# Minibinder variants against a staphylococcal release factor glutamine methyltransferase

The target was release factor glutamine methyltransferase from Staphylococcus.

Target sequence: MNYNQWIKDAKQKMAAQGYEENAVEWLVMDLCQWSRTQMILNEKDVLSQDRLKQLEQGLSLLLKGMPVQYVVEQAHFYGRIFKVNPNVLIPRPETEEVVHYFLNQIKPNMTVADVGVGSGIIAVTLKAEMNELIVYGSDISKPALSVAQKNAKKHNCEIHFMEGDALKPYIERGIQLEGLISNPPYISKDEVNVMGKDVLEFEPHLALFAEEQGYQVYKALIRDLPSVMCDGAPVVFEIGYQQGEFLTQLMQSWFPHIKTQVINDINGQPRIFTFNWHKI

Starting binder sequence: DRELDEFRDSREHRLVFFRFAREMLRIMDRNPDASPDELFEMGFDALERAAEDYLRENGIDGDRFDRLFDLFMRVRRELIDRALRMLWYYQRR

In silico complex, binder last:
Amino acid sequence: MNYNQWIKDAKQKMAAQGYEENAVEWLVMDLCQWSRTQMILNEKDVLSQDRLKQLEQGLSLLLKGMPVQYVVEQAHFYGRIFKVNPNVLIPRPETEEVVHYFLNQIKPNMTVADVGVGSGIIAVTLKAEMNELIVYGSDISKPALSVAQKNAKKHNCEIHFMEGDALKPYIERGIQLEGLISNPPYISKDEVNVMGKDVLEFEPHLALFAEEQGYQVYKALIRDLPSVMCDGAPVVFEIGYQQGEFLTQLMQSWFPHIKTQVINDINGQPRIFTFNWHKI
Amino acid sequence: DRELDEFRDSREHRLVFFRFAREMLRIMDRNPDASPDELFEMGFDALERAAEDYLRENGIDGDRFDRLFDLFMRVRRELIDRALRMLWYYQRR
Repeated sequence: MNYNQWIKDAKQKMAAQGYEENAVEWLVMDLCQWSRTQMILNEKDVLSQDRLKQLEQGLSLLLKGMPVQYVVEQAHFYGRIFKVNPNVLIPRPETEEVVHYFLNQIKPNMTVADVGVGSGIIAVTLKAEMNELIVYGSDISKPALSVAQKNAKKHNCEIHFMEGDALKPYIERGIQLEGLISNPPYISKDEVNVMGKDVLEFEPHLALFAEEQGYQVYKALIRDLPSVMCDGAPVVFEIGYQQGEFLTQLMQSWFPHIKTQVINDINGQPRIFTFNWHKI
Repeated sequence: DRELDEFRDSREHRLVFFRFAREMLRIMDRNPDASPDELFEMGFDALERAAEDYLRENGIDGDRFDRLFDLFMRVRRELIDRALRMLWYYQRR
């Protein structure tokens, strides 16, 4: 059996159960460490016994609905490959745009923080793209921090990781920030019925859900900005499509002197909530 | 290749990629039944145009244009693969 025949048969099995067929190609490419071009060039090669066993095991997990990123234990983000496991959220493509925006707001040698670091995709990408930055990454999940540390090592990035909730670890250490980026959990538990079953079953709920109708973490971050933010420092939050109005009103209530902005992603959906911090 | 690795980290590479990804999203919207292979093939011209348009709009000409354009063509397939992987998540939402 060659790769072309195996992929064709596997795609038919996925389609028959209503799953995304394209996950089969990602499984092959990621396990073999192939580009799409290399997969095509090798399509007539005979599967070794070991490779066939590996692919069949991966396919069996895909047929149970497991995301391909957890099956292969890696995800692609911002042109890099990151280790992932079920302790961390699978990187989302819209987060690349949030990182891209933040990179254009900061300069070399700034001290910046990624709050809720998860797998480390934001923190590592910031450091890799602008290696003069001083990058902090924090998370309440020790298992997530372990993944982030492995990714920082994999990409030769020095990042100062801390366990802690929201901005507490920065306050406790007297750390002052020249930039802040966060993709916090913002899904309300009342929204469970509209979530994809694969997300609900396989991804960590700590990375998905927040109390207070999804706003608890945003409120905690915003409350403590005066304690950690340098004057003029950019703050960038990834948001879901409904959060912009609430966060705008919250900022107007708590810090009326600060102008905020909601920026859409390439798909035209609200994605980025941003402002420059000013003490007065 | 050291030059190619440096190019992958460059501002030009980053900005052209996001311009190209916007065009790929439009291509996918206009071709909802296209297979991954068909979209990959449609990406060649789209990437070429995105690179050329970026370079012209930024006043890059002469030998620097030729060098940068060649670098984009050498990584063309990997950029298309990256865009399709990125945009596949958008279709799931």

All structures and binding effects described here were computed rather than measured.

## Helices 4 and 2, from target Pro93 to Asn104

The first mutant changed binder tyrosine 90 to leucine, in helix 4, and computed binding went down. Neither it nor the starting design could be placed reliably on the target, so no contact explained the cost of losing the aromatic ring and hydroxyl. Tyr90 stayed.

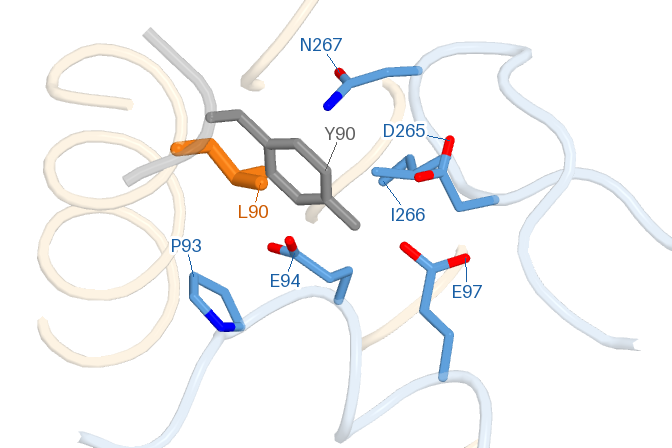
Tyrosine 90 to leucine near target Pro93, Glu97 and Ile266, with the old side chain gray, the new one orange and target residues blue. The close-ups each come from a single predicted structure, whose polar contacts are dashed; the discussion ignores those that don't recur across predictions.

Changing leucine 15 to aspartate, in helix 2, gave a large predicted gain. The binder now took a well-defined position, with Asp15 hydrogen-bonded to target His100. A carboxylate can accept a hydrogen bond from histidine where leucine cannot, which probably helped locate the helix. This mutant became the current lead.

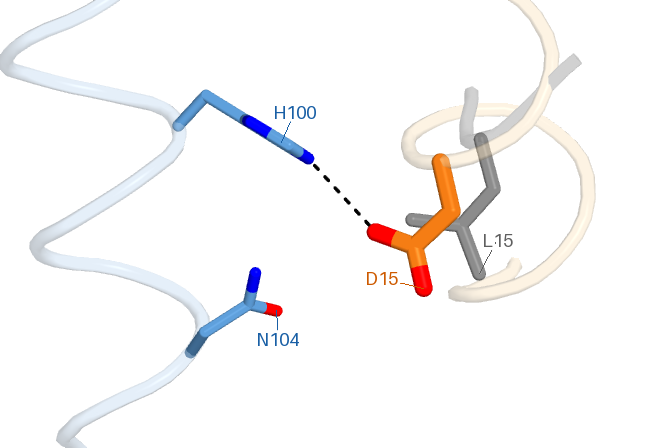
Leucine 15 to aspartate, beside target His100 and Asn104.

In helix 4, leucine 87 to arginine was predicted to diminish binding sharply. Leu87 had only grazed target Ile266, but the arginine found no stable partner, and binder Asp37 lost its salt bridge to target Arg36. That distant effect suggested the leucine helped hold the binder's helices in register, a job ill suited to a charged side chain.

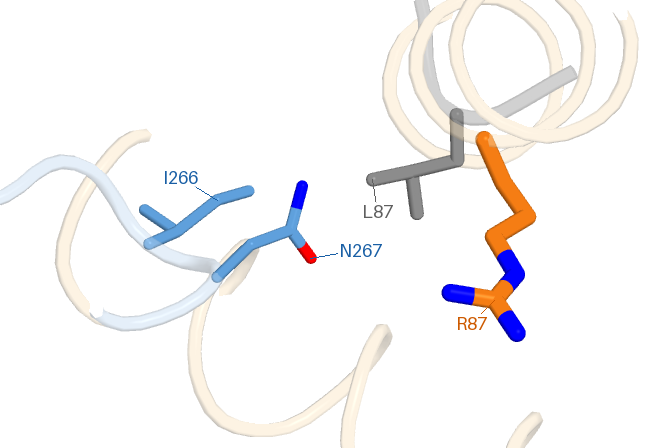
Leucine 87 to arginine, with target Ile266 and Asn267.

The next mutant took aspartate 15 to threonine, for a predicted loss. The hydrogen bond to target His100 gave way to a glancing contact, and a new one between binder Arg11 and target Asn104 did not compensate. Polarity alone seemed insufficient: the site probably favored the reach or charge of aspartate, which was kept.

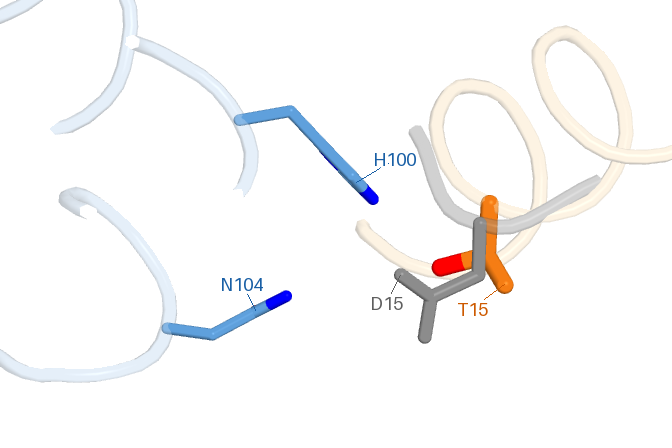
Aspartate 15 to threonine, next to target His100 and Asn104.

With methionine 86 to alanine, in helix 4, computed binding fell. Met86 had rested against target Pro93, which alanine's methyl group scarcely reached. Binder Leu25 picked up contact with target Asn267, and binder Arg93 with target Arg92, but covering the nonpolar proline ring apparently mattered more.

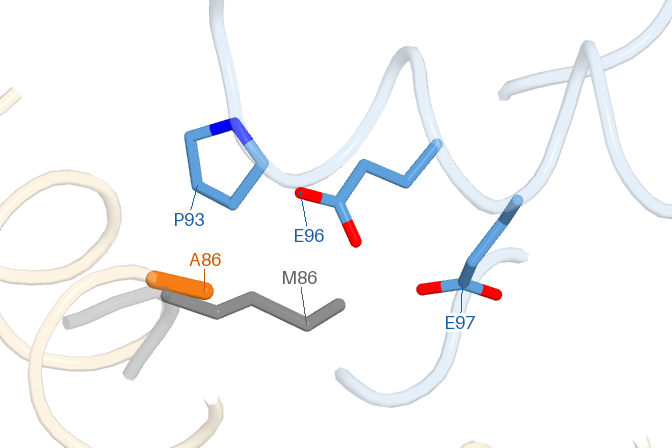
Methionine 86 to alanine, opposite target Pro93, Glu96 and Glu97.

## The two ends of helix 2

Changing arginine 11 to tyrosine left expected affinity about the same. The arginine had skimmed target Asn104, and the tyrosine only brushed Asn104 and Met130. Elsewhere, binder Leu25 met target Asn267 and binder Asp81 hydrogen-bonded to the backbone of target Arg36, without net benefit. The edit was not kept.

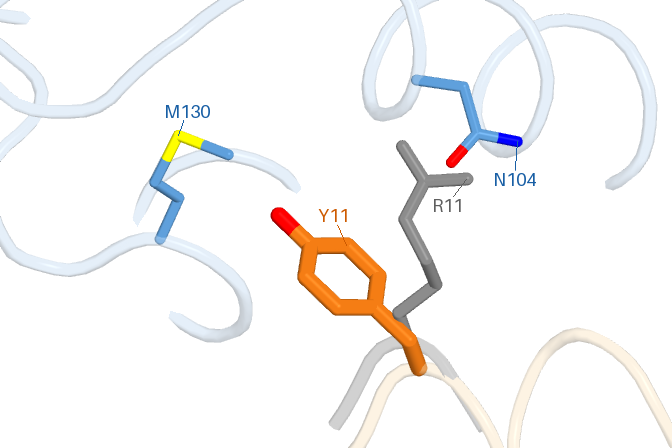
Arginine 11 to tyrosine, near target Asn104 and Met130.

Farther along the helix, leucine 25 to methionine made no appreciable difference to computed binding. Both side chains lay against target Ile266, so this hydrophobic contact seemed to accept either shape. The current lead retained Leu25.

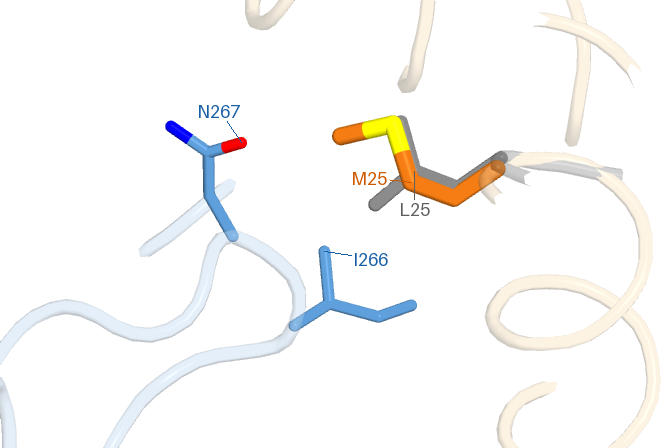
Leucine 25 to methionine, beside target Ile266 and Asn267.

## Helix 3 and the middle of helix 2

In helix 3, proline 36 to glutamine was predicted to boost binding. Proline had made only faint contact with target Asn22, Glu25 and Arg36, whereas glutamine settled against Asn22 and Arg36. Binder Asp81 also gained a hydrogen bond to the backbone of target Arg36, and binder Trp88 met target Val68. Longer reach, a freer backbone or both may have been responsible. Gln36 joined Asp15 in the current lead.

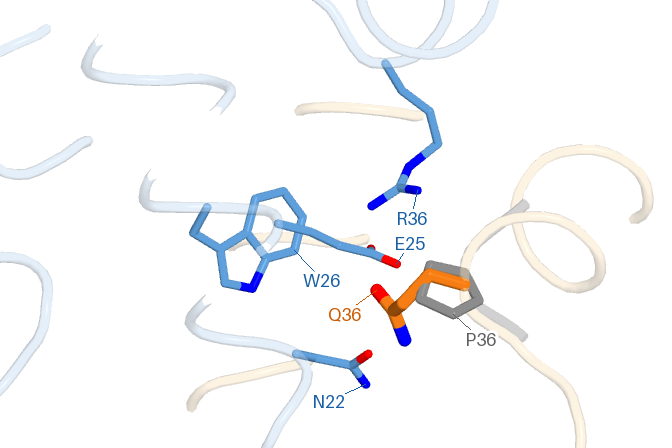
Proline 36 to glutamine, among target Asn22, Glu25, Trp26 and Arg36.

Taking phenylalanine 18 to tyrosine, in helix 2, produced a large predicted loss. Phe18 nestled among target Tyr78, Glu96, Glu97 and His100. Tyrosine kept those neighbors and added a hydrogen bond to Glu96, so the contacts did not explain the result. Perhaps the hydroxyl crowded the site, or stripping away its water cost more than the bond returned.

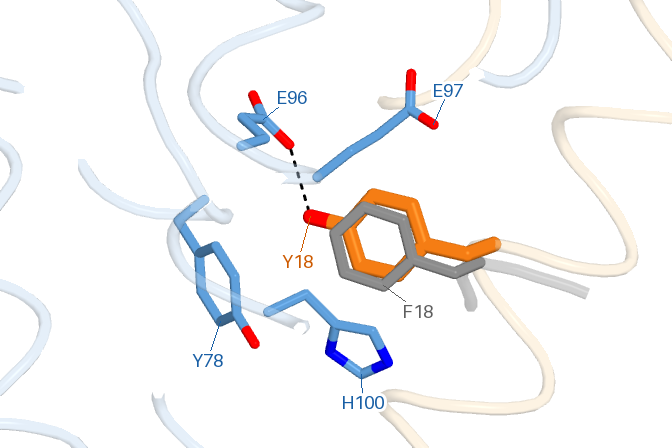
Phenylalanine 18 to tyrosine, with target Tyr78, Glu96, Glu97 and His100.

A turn along the helix, arginine 22 to isoleucine was expected to reduce affinity. Either residue leaned on target Ile266, so the more hydrophobic one found no new partner. Binder Asp81 gained a salt bridge to target Arg36, while binder Trp88 parted from target Val68. The cause was unclear, though arginine's length or charge may have mattered, and Arg22 stayed.

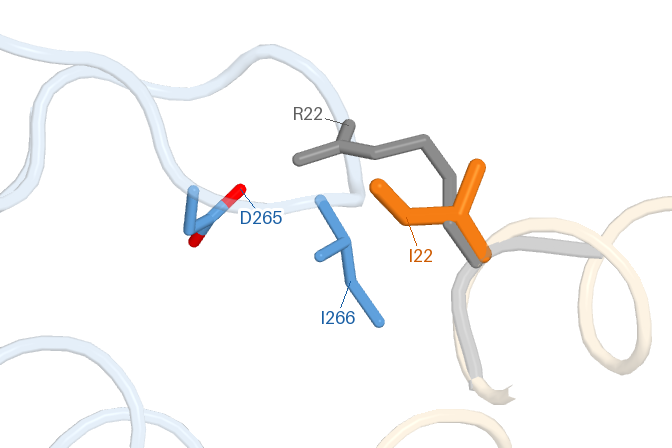
Arginine 22 to isoleucine, near target Asp265 and Ile266.

When the binder went from glutamine 36 to histidine, computed binding dropped. Close contact with target Asn22 and Arg36 dwindled to a light touch on Arg36, and binder Asp81 lost its hydrogen bond to that residue's backbone. The rigid ring probably followed this surface less well than flexible glutamine, which remained in the current lead.

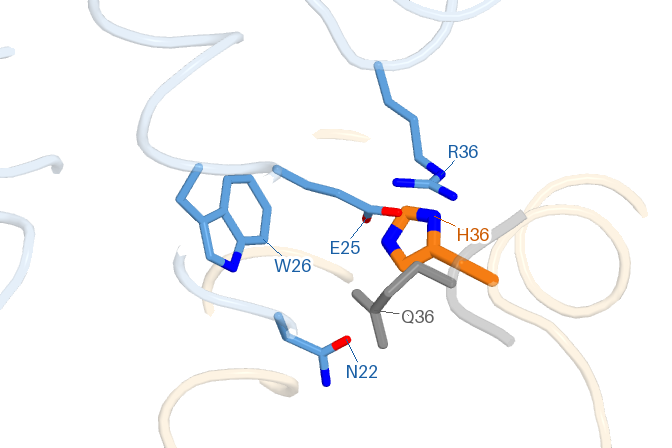
Glutamine 36 to histidine, facing target Asn22, Glu25, Trp26 and Arg36.

## Helix 1 and target Glu129

Changing aspartate 9 to arginine was expected to enhance affinity. Asp9 had formed a salt bridge with target Arg80 but also sat close to the negative charge of target Glu129. Arginine gave up the bridge and lay against Glu129, plausibly relieving repulsion.

Binder Arg14 shifted too, leaving target Tyr78 and its salt bridge with Glu129 to contact Leu103 and hydrogen-bond to Asn104. Binder Arg11 also closed onto target Asn104. The benefit may therefore have come from the whole local rearrangement, and Arg9 was carried forward in the current lead.

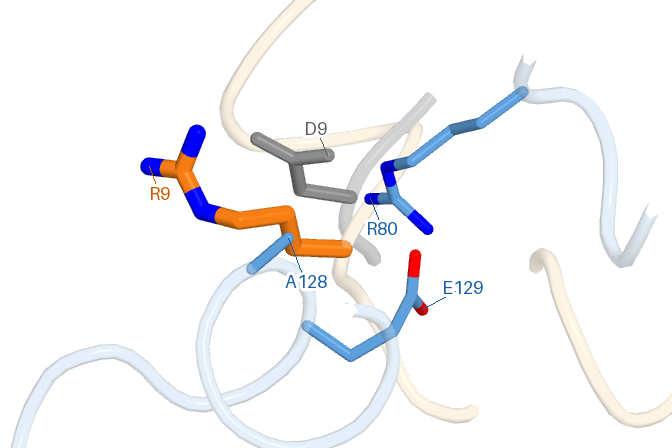
Aspartate 9 to arginine, with target Arg80, Ala128 and Glu129.

## Helix 3 around target Arg36

The mutant taking phenylalanine 40 to glutamine showed essentially unchanged computed binding. The ring had lain against target Arg36, which the new side chain hardly reached. Binder Gln36, whose contact with Arg36 had loosened in the current lead, drew closer again, perhaps compensating. Hydrogen bonds from binder Asp81 to the target Arg36 backbone and from binder Trp88 to target Glu20 were lost. The edit was set aside.

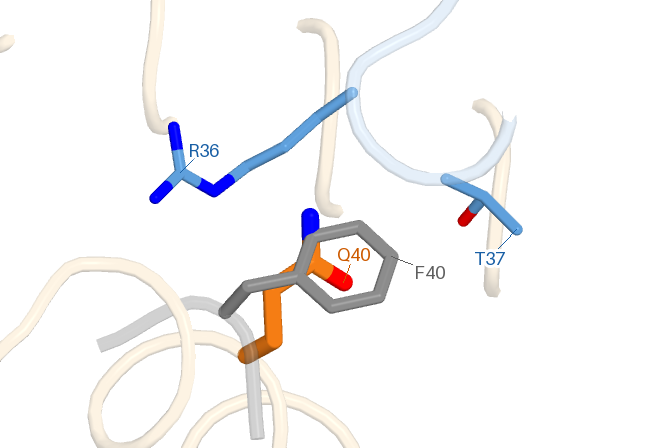
Phenylalanine 40 to glutamine, beside target Arg36 and Thr37.

Changing phenylalanine 40 to valine was also predicted to be neutral. Valine made no lasting target contact, the same hydrogen bonds disappeared, and binder Asp37 lost its salt bridge to target Arg36, while binder Gln36 again moved in. Phe40 stayed, although neither its ring nor these polar links appeared essential.

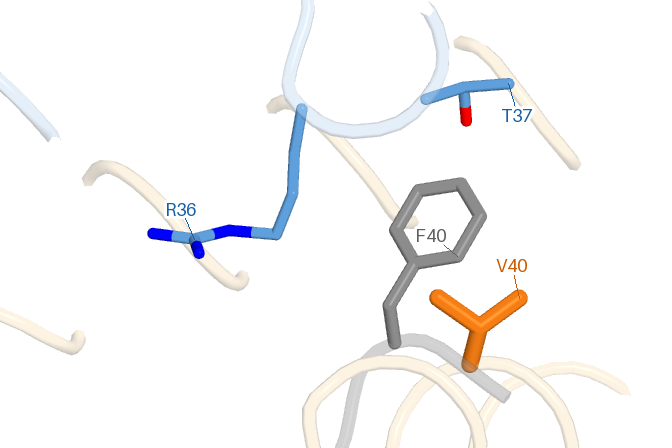
Phenylalanine 40 to valine, near target Arg36 and Thr37.

With glutamine 36 to methionine, expected affinity held about level. In the current lead, Gln36 lightly touched target Asn22, Glu25, Trp26 and Arg36, and methionine fitted more closely against Asn22, Trp26 and Arg36. Taken with proline and histidine, this suggested that length and flexibility mattered more than the amide. Gln36 was retained.

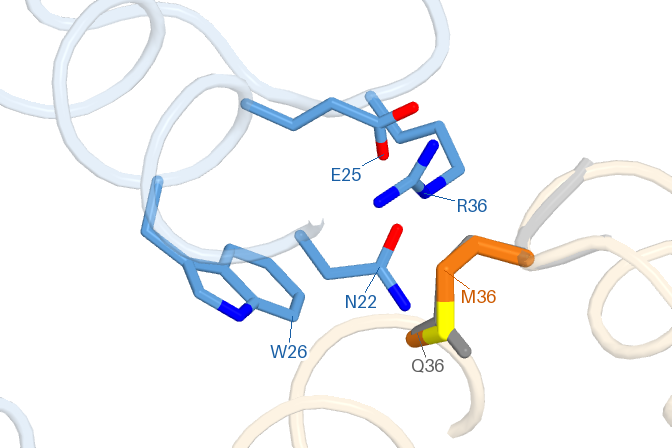
Glutamine 36 to methionine, among target Asn22, Glu25, Trp26 and Arg36.

## The interface as a whole

The best design combined leucine 15 to aspartate, proline 36 to glutamine and aspartate 9 to arginine. It had a confidently modelled interface and a large predicted gain over the start.

Final binder sequence: DRELDEFRRSREHRDVFFRFAREMLRIMDRNPDASQDELFEMGFDALERAAEDYLRENGIDGDRFDRLFDLFMRVRRELIDRALRMLWYYQRR

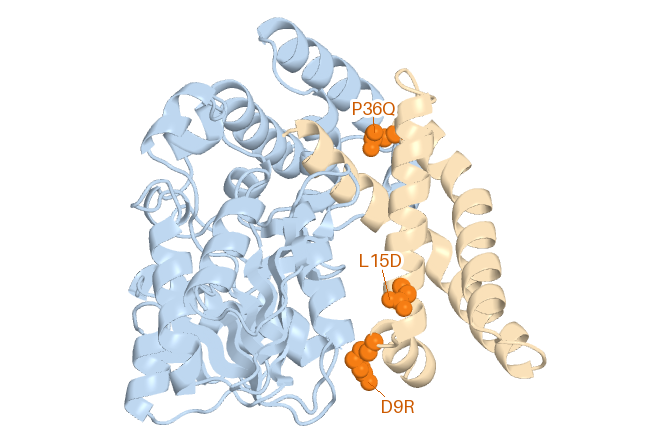
The final complex, with the target pale blue, the binder pale orange and the side chains that differ from the start as orange spheres.

Along helix 2, the predictions favored aspartate at position 15, hydrogen-bonded in the final model to target His100 and Asn104, and phenylalanine at 18 between target Tyr78 and His100. Against target Ile266, they preferred arginine to isoleucine at 22 and accepted leucine or methionine at 25. On helices 1 and 3, they favored arginine over aspartate at 9, beside target Glu129, and a long, flexible side chain at 36. Positions 11 and 40 tolerated the replacements tried.

On helix 4, they favored keeping Met86 and Tyr90, both covering target Pro93, with Tyr90 also hydrogen-bonded to target Glu97, and leucine at 87. Binder Trp88 lay against target Trp26 and Val68, and binder Arg82, Arg85, Arg92 and Arg93 formed salt bridges with target Glu96, Asp30, Asp198 and Glu94, respectively, though no mutant tested these residues.

The clearest things to avoid were leucine at 15, tyrosine at 18 and arginine at 87. An added hydrogen bond did not guarantee a predicted gain, and a residue with little target contact was not necessarily free to change.